The target was an IPExxxVDY family protein from Flavobacteriia, or possibly one domain of it. Its site centered on the C-terminal strand, which paired with the third strand of a 67-residue minibinder while the binder's first helix lay alongside.

Target sequence: MCHFKIINRTSNGFLLFCPKRNLYNVSFNNLTFNFDPSEMFSFISFLDKIDTNYWEKEYENSIYEKKIPIPTLQSNFIILLNRNELNELRILLDFKTLKQLLKSGEINYKIIYN

Starting binder: SMMTLKQARLLARGVLDEAAREDPRLKGYEIESVAVKRLAPKVQEVTAQVRLPSGKRATLIITVNEN

Here is the predicted structure of the unmutated complex.
Amino acid sequence: MCHFKIINRTSNGFLLFCPKRNLYNVSFNNLTFNFDPSEMFSFISFLDKIDTNYWEKEYENSIYEKKIPIPTLQSNFIILLNRNELNELRILLDFKTLKQLLKSGEINYKIIYN
Amino acid sequence: SMMTLKQARLLARGVLDEAAREDPRLKGYEIESVAVKRLAPKVQEVTAQVRLPSGKRATLIITVNEN
């Protein structure tokens, strides 16, 4: 039995890790991915390289509301994200840096409601 | 070296997503603008102007201490 640990969370997603199987589970909206560590790093690297401005311009006049294509291993299956979703997914997968910085006090913030 | 605007926007989103876990006023926020300035040799400040679904606005101020 895989006992998943929650290692990061965003508004629309979870990142889980199963130490016994060395397996990451990425849950994001209606999507779930299972990655070994090498697949996880490859996916993160791919997301980091996406040029959001380019794709938004390419699909500016298309019928598609979500304009950023994320290819899958199936040639006939492409996931579409908008800018906000892609940014959230990048943050979900960058779990070490942000949480460590907040915990250490290296990052502090305040929110002023107007 | 100063943080780029792209890095600052990603940081602001990360902070807002964490804050929104405990503050429902932030759920569905939209970042309107981001600015970065250096406060000291090892201190940067990110300021984000945020629009809320209520129609109200908020200002996020992040202090980054470089070590």

All structures and outcomes here were predicted, and none was measured. Each mutant was compared with the baseline, the best design up to that point. Swapped residues belong to the binder.

## Leu10 and Glu18

The first mutant had isoleucine in place of Leu10, which grazed target Ile91, and serine in place of Glu18, which had no steady partner. The pair was computed to be neutral and was dropped. Neither new residue held a contact.

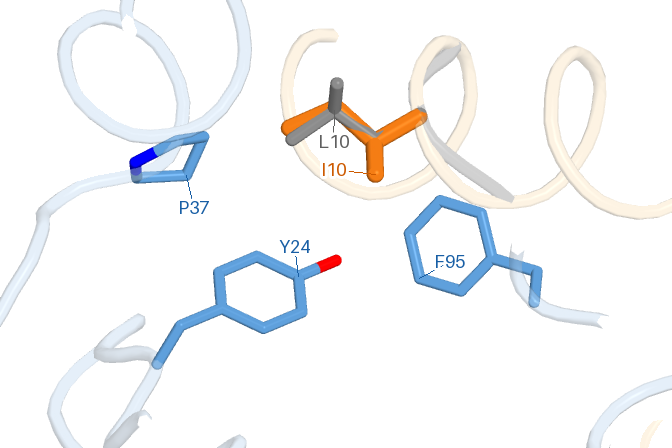
Isoleucine in place of Leu10 near target Tyr24, Pro37 and Phe95, with the old side chain gray, the new one orange and target residues blue. These views use one predicted model apiece and draw its polar contacts as dashes; only those that persist from model to model count as bonds in the text.

## Leu52 and Ala58

Valine in place of Leu52 came with glycine in place of Ala58; both originals packed against target Tyr113. The result was computed to be unfavorable, with no reliable binding pose. Smaller residues probably left the ring less supported.

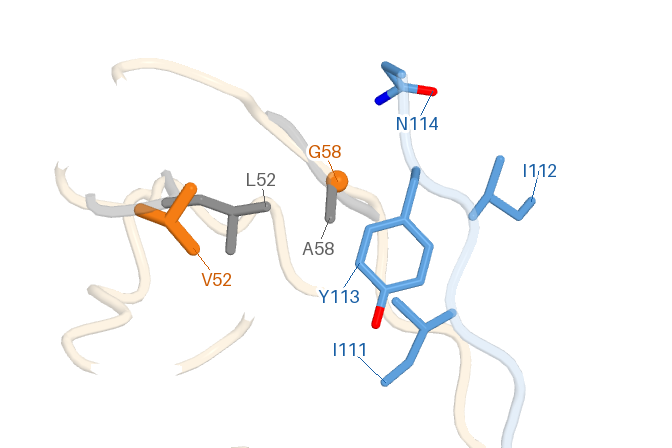
Valine 52 and glycine 58, overlaid on the baseline pose by target Ile111 through Asn114.

## Leu11 and Thr59

This mutant carried methionine in place of Leu11, which touched target Ile107, and tryptophan in place of Thr59, whose backbone hydrogen-bonded to target Ile112. No real change was computed, so the baseline stood. Both contacts survived, plausibly because methionine is also hydrophobic and backbone pairing accepts varied side chains.

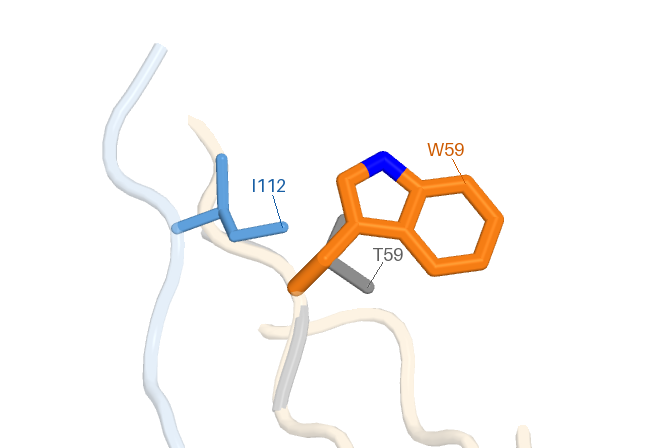
Tryptophan in place of Thr59 beside target Ile112.

## Ala19 and Leu60

Phenylalanine in place of Ala19 accompanied glutamate in place of Leu60, both at positions resting on target Tyr109. Together they were computed to be unfavorable, and the pose became uncertain. Crowding at 19 or a buried charge at 60 could have been responsible.

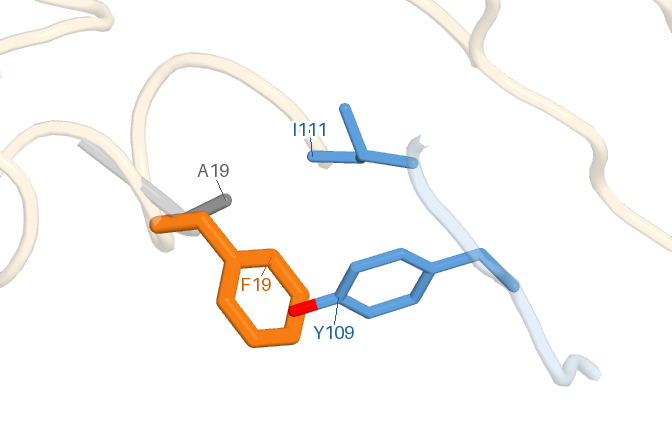
Phenylalanine in place of Ala19, overlaid on the baseline pose by target Tyr109 and Ile111.

## Val15 and Glu18

Isoleucine in place of Val15, another neighbor of target Tyr109, was combined with phenylalanine in place of the unpartnered Glu18. This mutant was computed to be highly favorable and became the baseline.

Ile15 stayed on the tyrosine, while Phe18 packed against target Cys2, Phe4 and Leu23. The pose shifted: binder Met3 and Gln7 reached target Phe14, and binder Lys6 hydrogen-bonded to target Asn12, although binder Ala19 left the tyrosine. The ring probably covered a hydrophobic patch that glutamate and serine could not, but neither swap was tested alone.

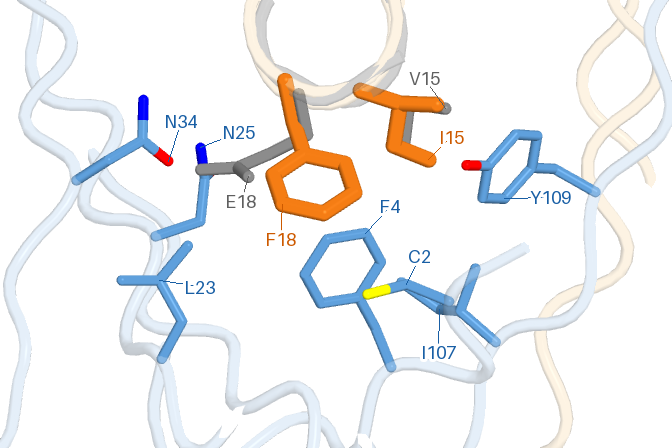
Isoleucine 15 and phenylalanine 18 among target Cys2, Phe4, Leu23 and Tyr109.

## Leu10 and Ala58

Next came lysine in place of Leu10, which now lay against target Asn12, Gly13, Phe14, Ser27 and Asn29, and arginine in place of Ala58, beside target Tyr113. The combination was computed to be strongly unfavorable. No dependable pose emerged, perhaps because long, charged side chains fitted these close-packed spots poorly.

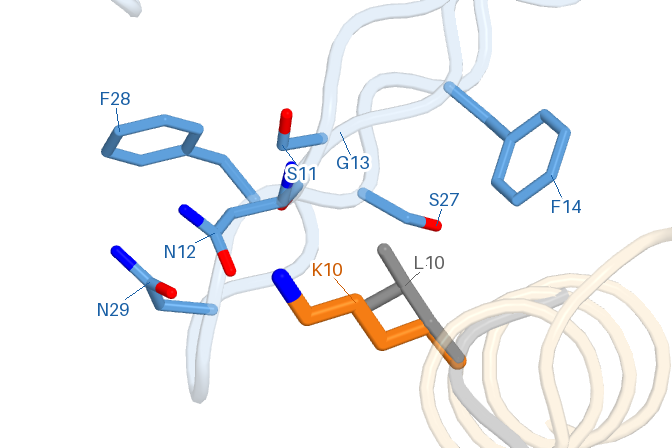
Lysine in place of Leu10, overlaid on the baseline pose by target Asn12, Phe14 and Asn29.

## Glu22 and Leu60

Leucine in place of Glu22, a salt-bridge partner of target Arg21, was paired with arginine in place of Leu60, on target Tyr109. The outcome was computed to be very unfavorable, without a credible pose. Both charges had now fared badly at 60, suggesting a hydrophobic requirement, though each came with another swap.

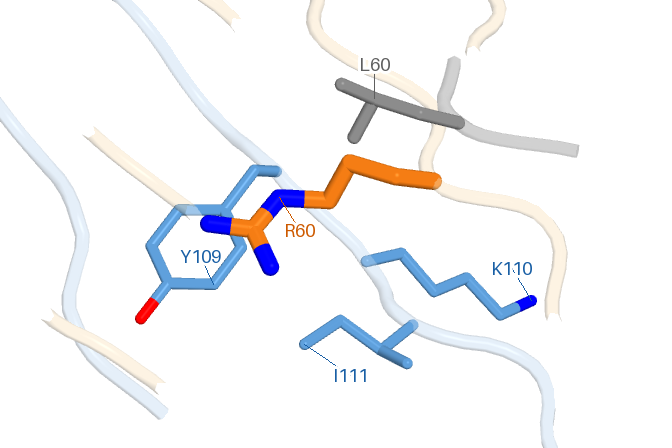
Arginine in place of Leu60 near target Tyr109, Lys110 and Ile111.

## Asn67

The single swap was serine in place of Asn67, which gripped target Ser104 through backbone and side-chain hydrogen bonds. It was computed to be sharply unfavorable. Serine bonded to the backbone of target Lys103 instead, apparently loosening the end of the paired strands.

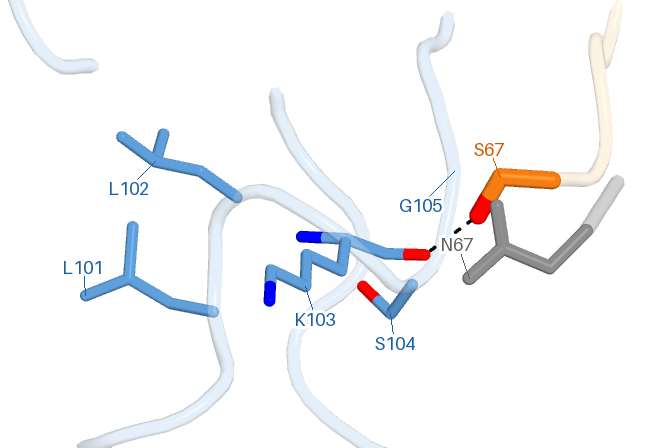
Serine in place of Asn67 near target Lys103 and Ser104.

## Lys6 and Glu22

This mutant had asparagine in place of Lys6, which bonded to target Asn12, and arginine in place of Glu22, opposite target Arg21. A strongly unfavorable effect was computed. Neither replacement found a steady partner, the pose moved, and binder Met3 and Gln7 left target Phe14. Shorter reach at 6 or charge repulsion at 22 may explain this.

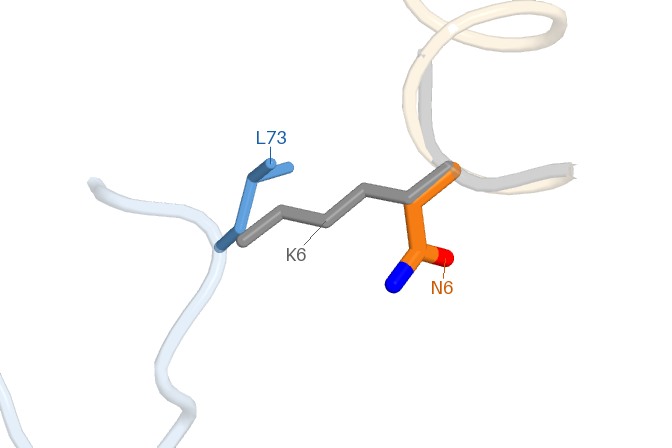
Asparagine in place of Lys6, with target Leu73 nearby.

## Gly14 and Pro53

Proline in place of Gly14, whose backbone bonded to target Asn25, came with alanine in place of Pro53, a loop residue without steady contacts. The pair was computed to be favorable and was carried forward.

Pro14 packed against target Leu16 and Asn25, and binder Lys6 gained a bond to target Asn29, while binder Leu11 left target Ile107. Ala53 found no partner. Proline usually disrupts helices, but its ring may have filled space here; its contribution was not isolated.

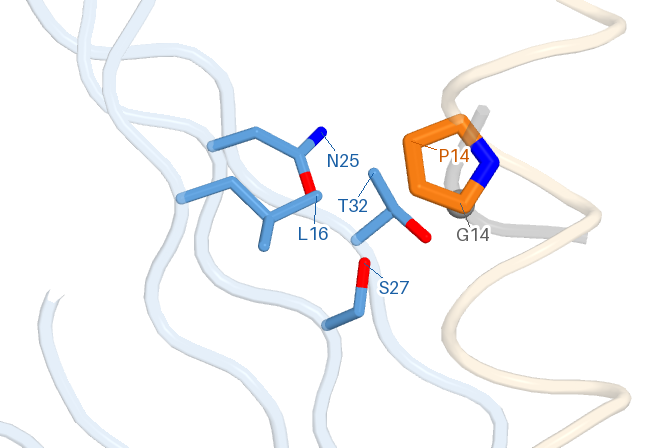
Proline in place of Gly14 near target Leu16 and Asn25.

## Met3 and Arg13

Alanine in place of Met3, which rested on target Phe14, joined tyrosine in place of Arg13, which lacked a steady contact. These swaps were computed to be highly unfavorable. Neither engaged the target, the pose shifted, and binder Lys6 lost its hydrogen bonds. Alanine was probably too short to reach the ring.

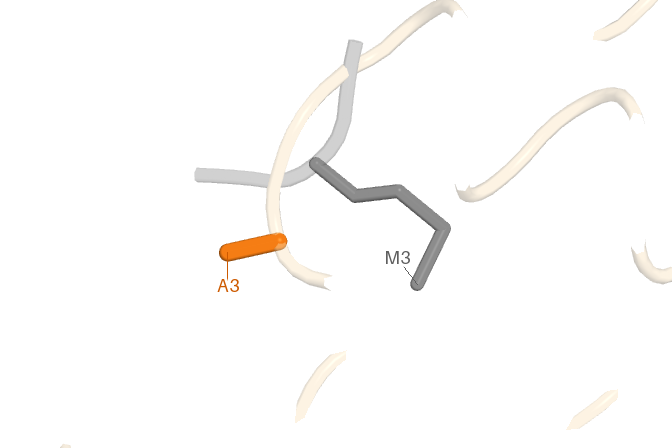
Alanine in place of Met3, with no target residue close enough to draw.

## Glu66

This mutant had only aspartate in place of Glu66, which formed a salt bridge with target Arg9. Computed to be favorable, it became the baseline. The bridge persisted, so the contacts did not explain the gain; a shorter acid may lose less freedom on pairing.

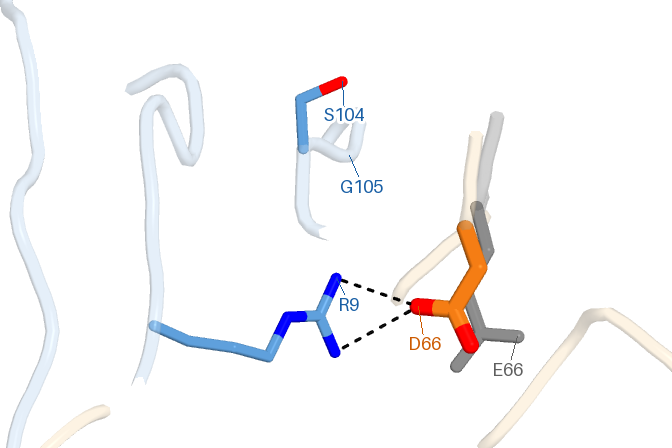
Aspartate in place of Glu66 beside target Arg9.

## Lys6 and Leu26

Arginine was put in place of Lys6, bonded to target Asn12 and Asn29, and in place of Leu26, packed on target Tyr113. The mutant was computed to be unfavorable. Arg6 kept both bonds, and Arg26 packed against and bonded to the tyrosine. However, binder Asp23 and Arg25 lost that residue, suggesting that one new bond came at the cost of a better arrangement.

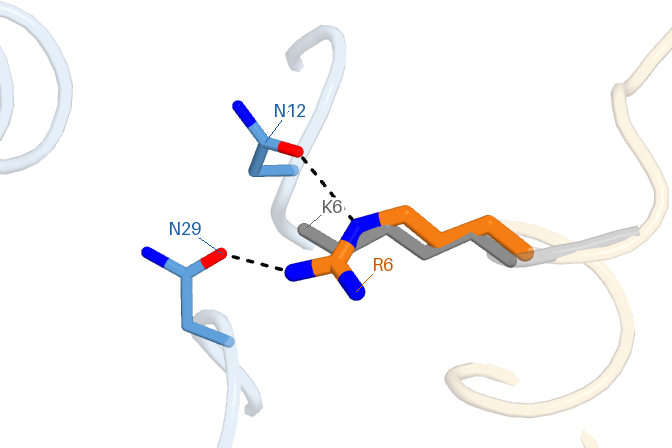
Arginine in place of Lys6 beside target Asn12 and Asn29.

## Arg57 and Asp66

Phenylalanine in place of Arg57, backbone-paired with target Asn114, accompanied glycine in place of Asp66, the partner of target Arg9. The change was computed to be strongly unfavorable. Phe57 preserved its pairing, but the salt bridge vanished, as did the backbone bond from binder Asn67 to target Ser104. Flexible, uncharged glycine was the likelier cause.

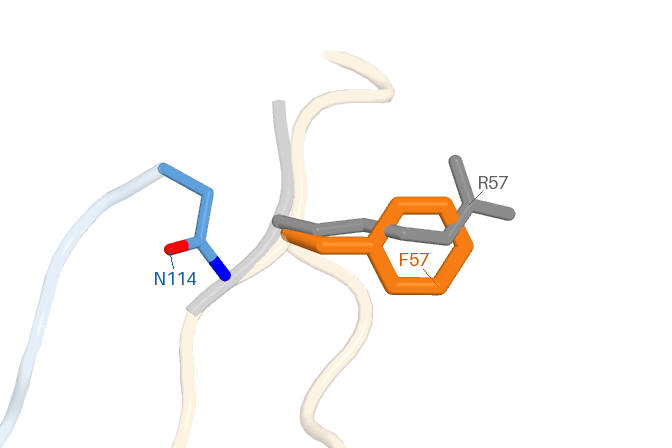
Phenylalanine in place of Arg57 beside target Asn114.

## Met3

Arginine in place of Met3, the neighbor of target Phe14, was tested alone and computed to be very unfavorable. It held no contact, the pose shifted, and binder Lys6 again lost its bonds. Together with the alanine mutant, this suggested that a long hydrophobic side chain anchored the start of the helix.

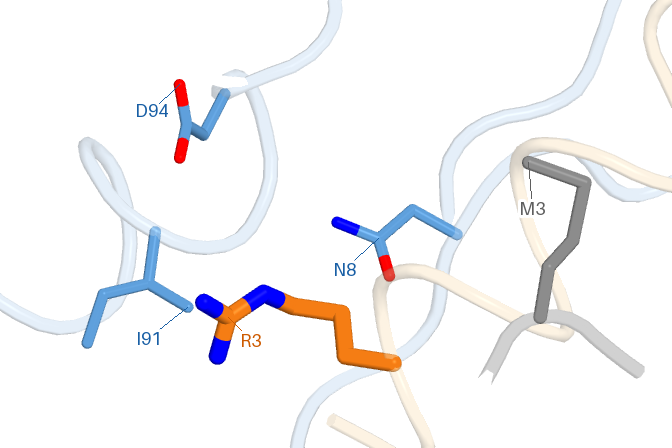
Arginine in place of Met3 near target Asn8, Ile91 and Asp94.

## Lys56

Threonine in place of Lys56, which only brushed target Asn114, was computed to be neutral and was not kept. The contact stayed marginal, consistent with a peripheral position.

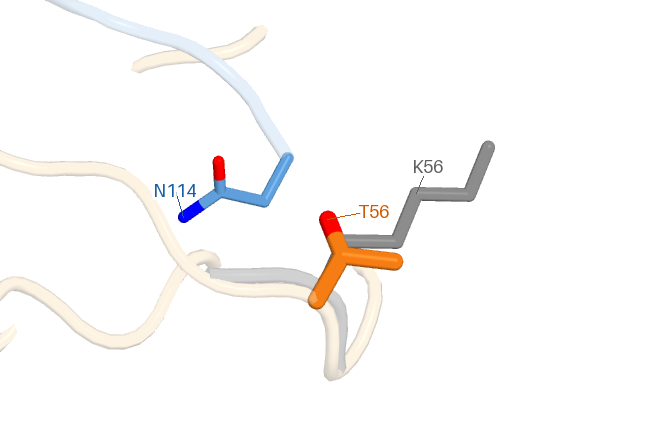
Threonine in place of Lys56 near target Asn114.

## Final design and preferences

The best design carried Pro14, Ile15, Phe18, Ala53 and Asp66. It was computed to be far more favorable than the start, with a confidently predicted interface.

Final binder: SMMTLKQARLLARPILDFAAREDPRLKGYEIESVAVKRLAPKVQEVTAQVRLASGKRATLIITVNDN

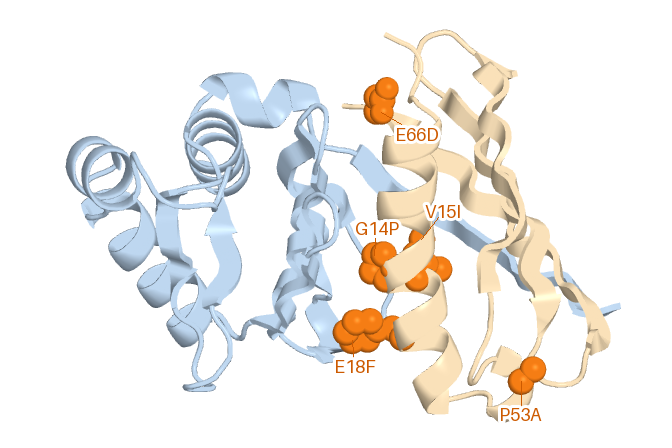
The final complex, with the target pale blue, the binder pale orange and side chains that differ from the start as orange spheres.

The predictions favored backbone pairing from binder Arg57 to Asn67, with room for aromatic side chains at 59. At the strand's end, they preferred a short acid at 66 for target Arg9 and asparagine at 67 for target Ser104. Target Tyr109 suited binder Ile15 and Leu60, while target Tyr113 suited binder Leu26, Leu52 and Ala58, with a hydrogen bond from Asp23.

Toward the binder's N-terminus, the favored features were Met3 and Leu10 against target Phe14, a long hydrogen-bond donor at 6, compact packing at 14, an aromatic ring at 18 and an acid at 22 facing target Arg21.

The clearest swaps to avoid were arginine at 3 and serine at 67. On the weaker evidence of paired swaps, the predictions also disfavored charges at 10, 26, 58 and 60, bulk at 19, smaller residues at 3, 6, 52 and 58, and loss of the acid at 22 or 66.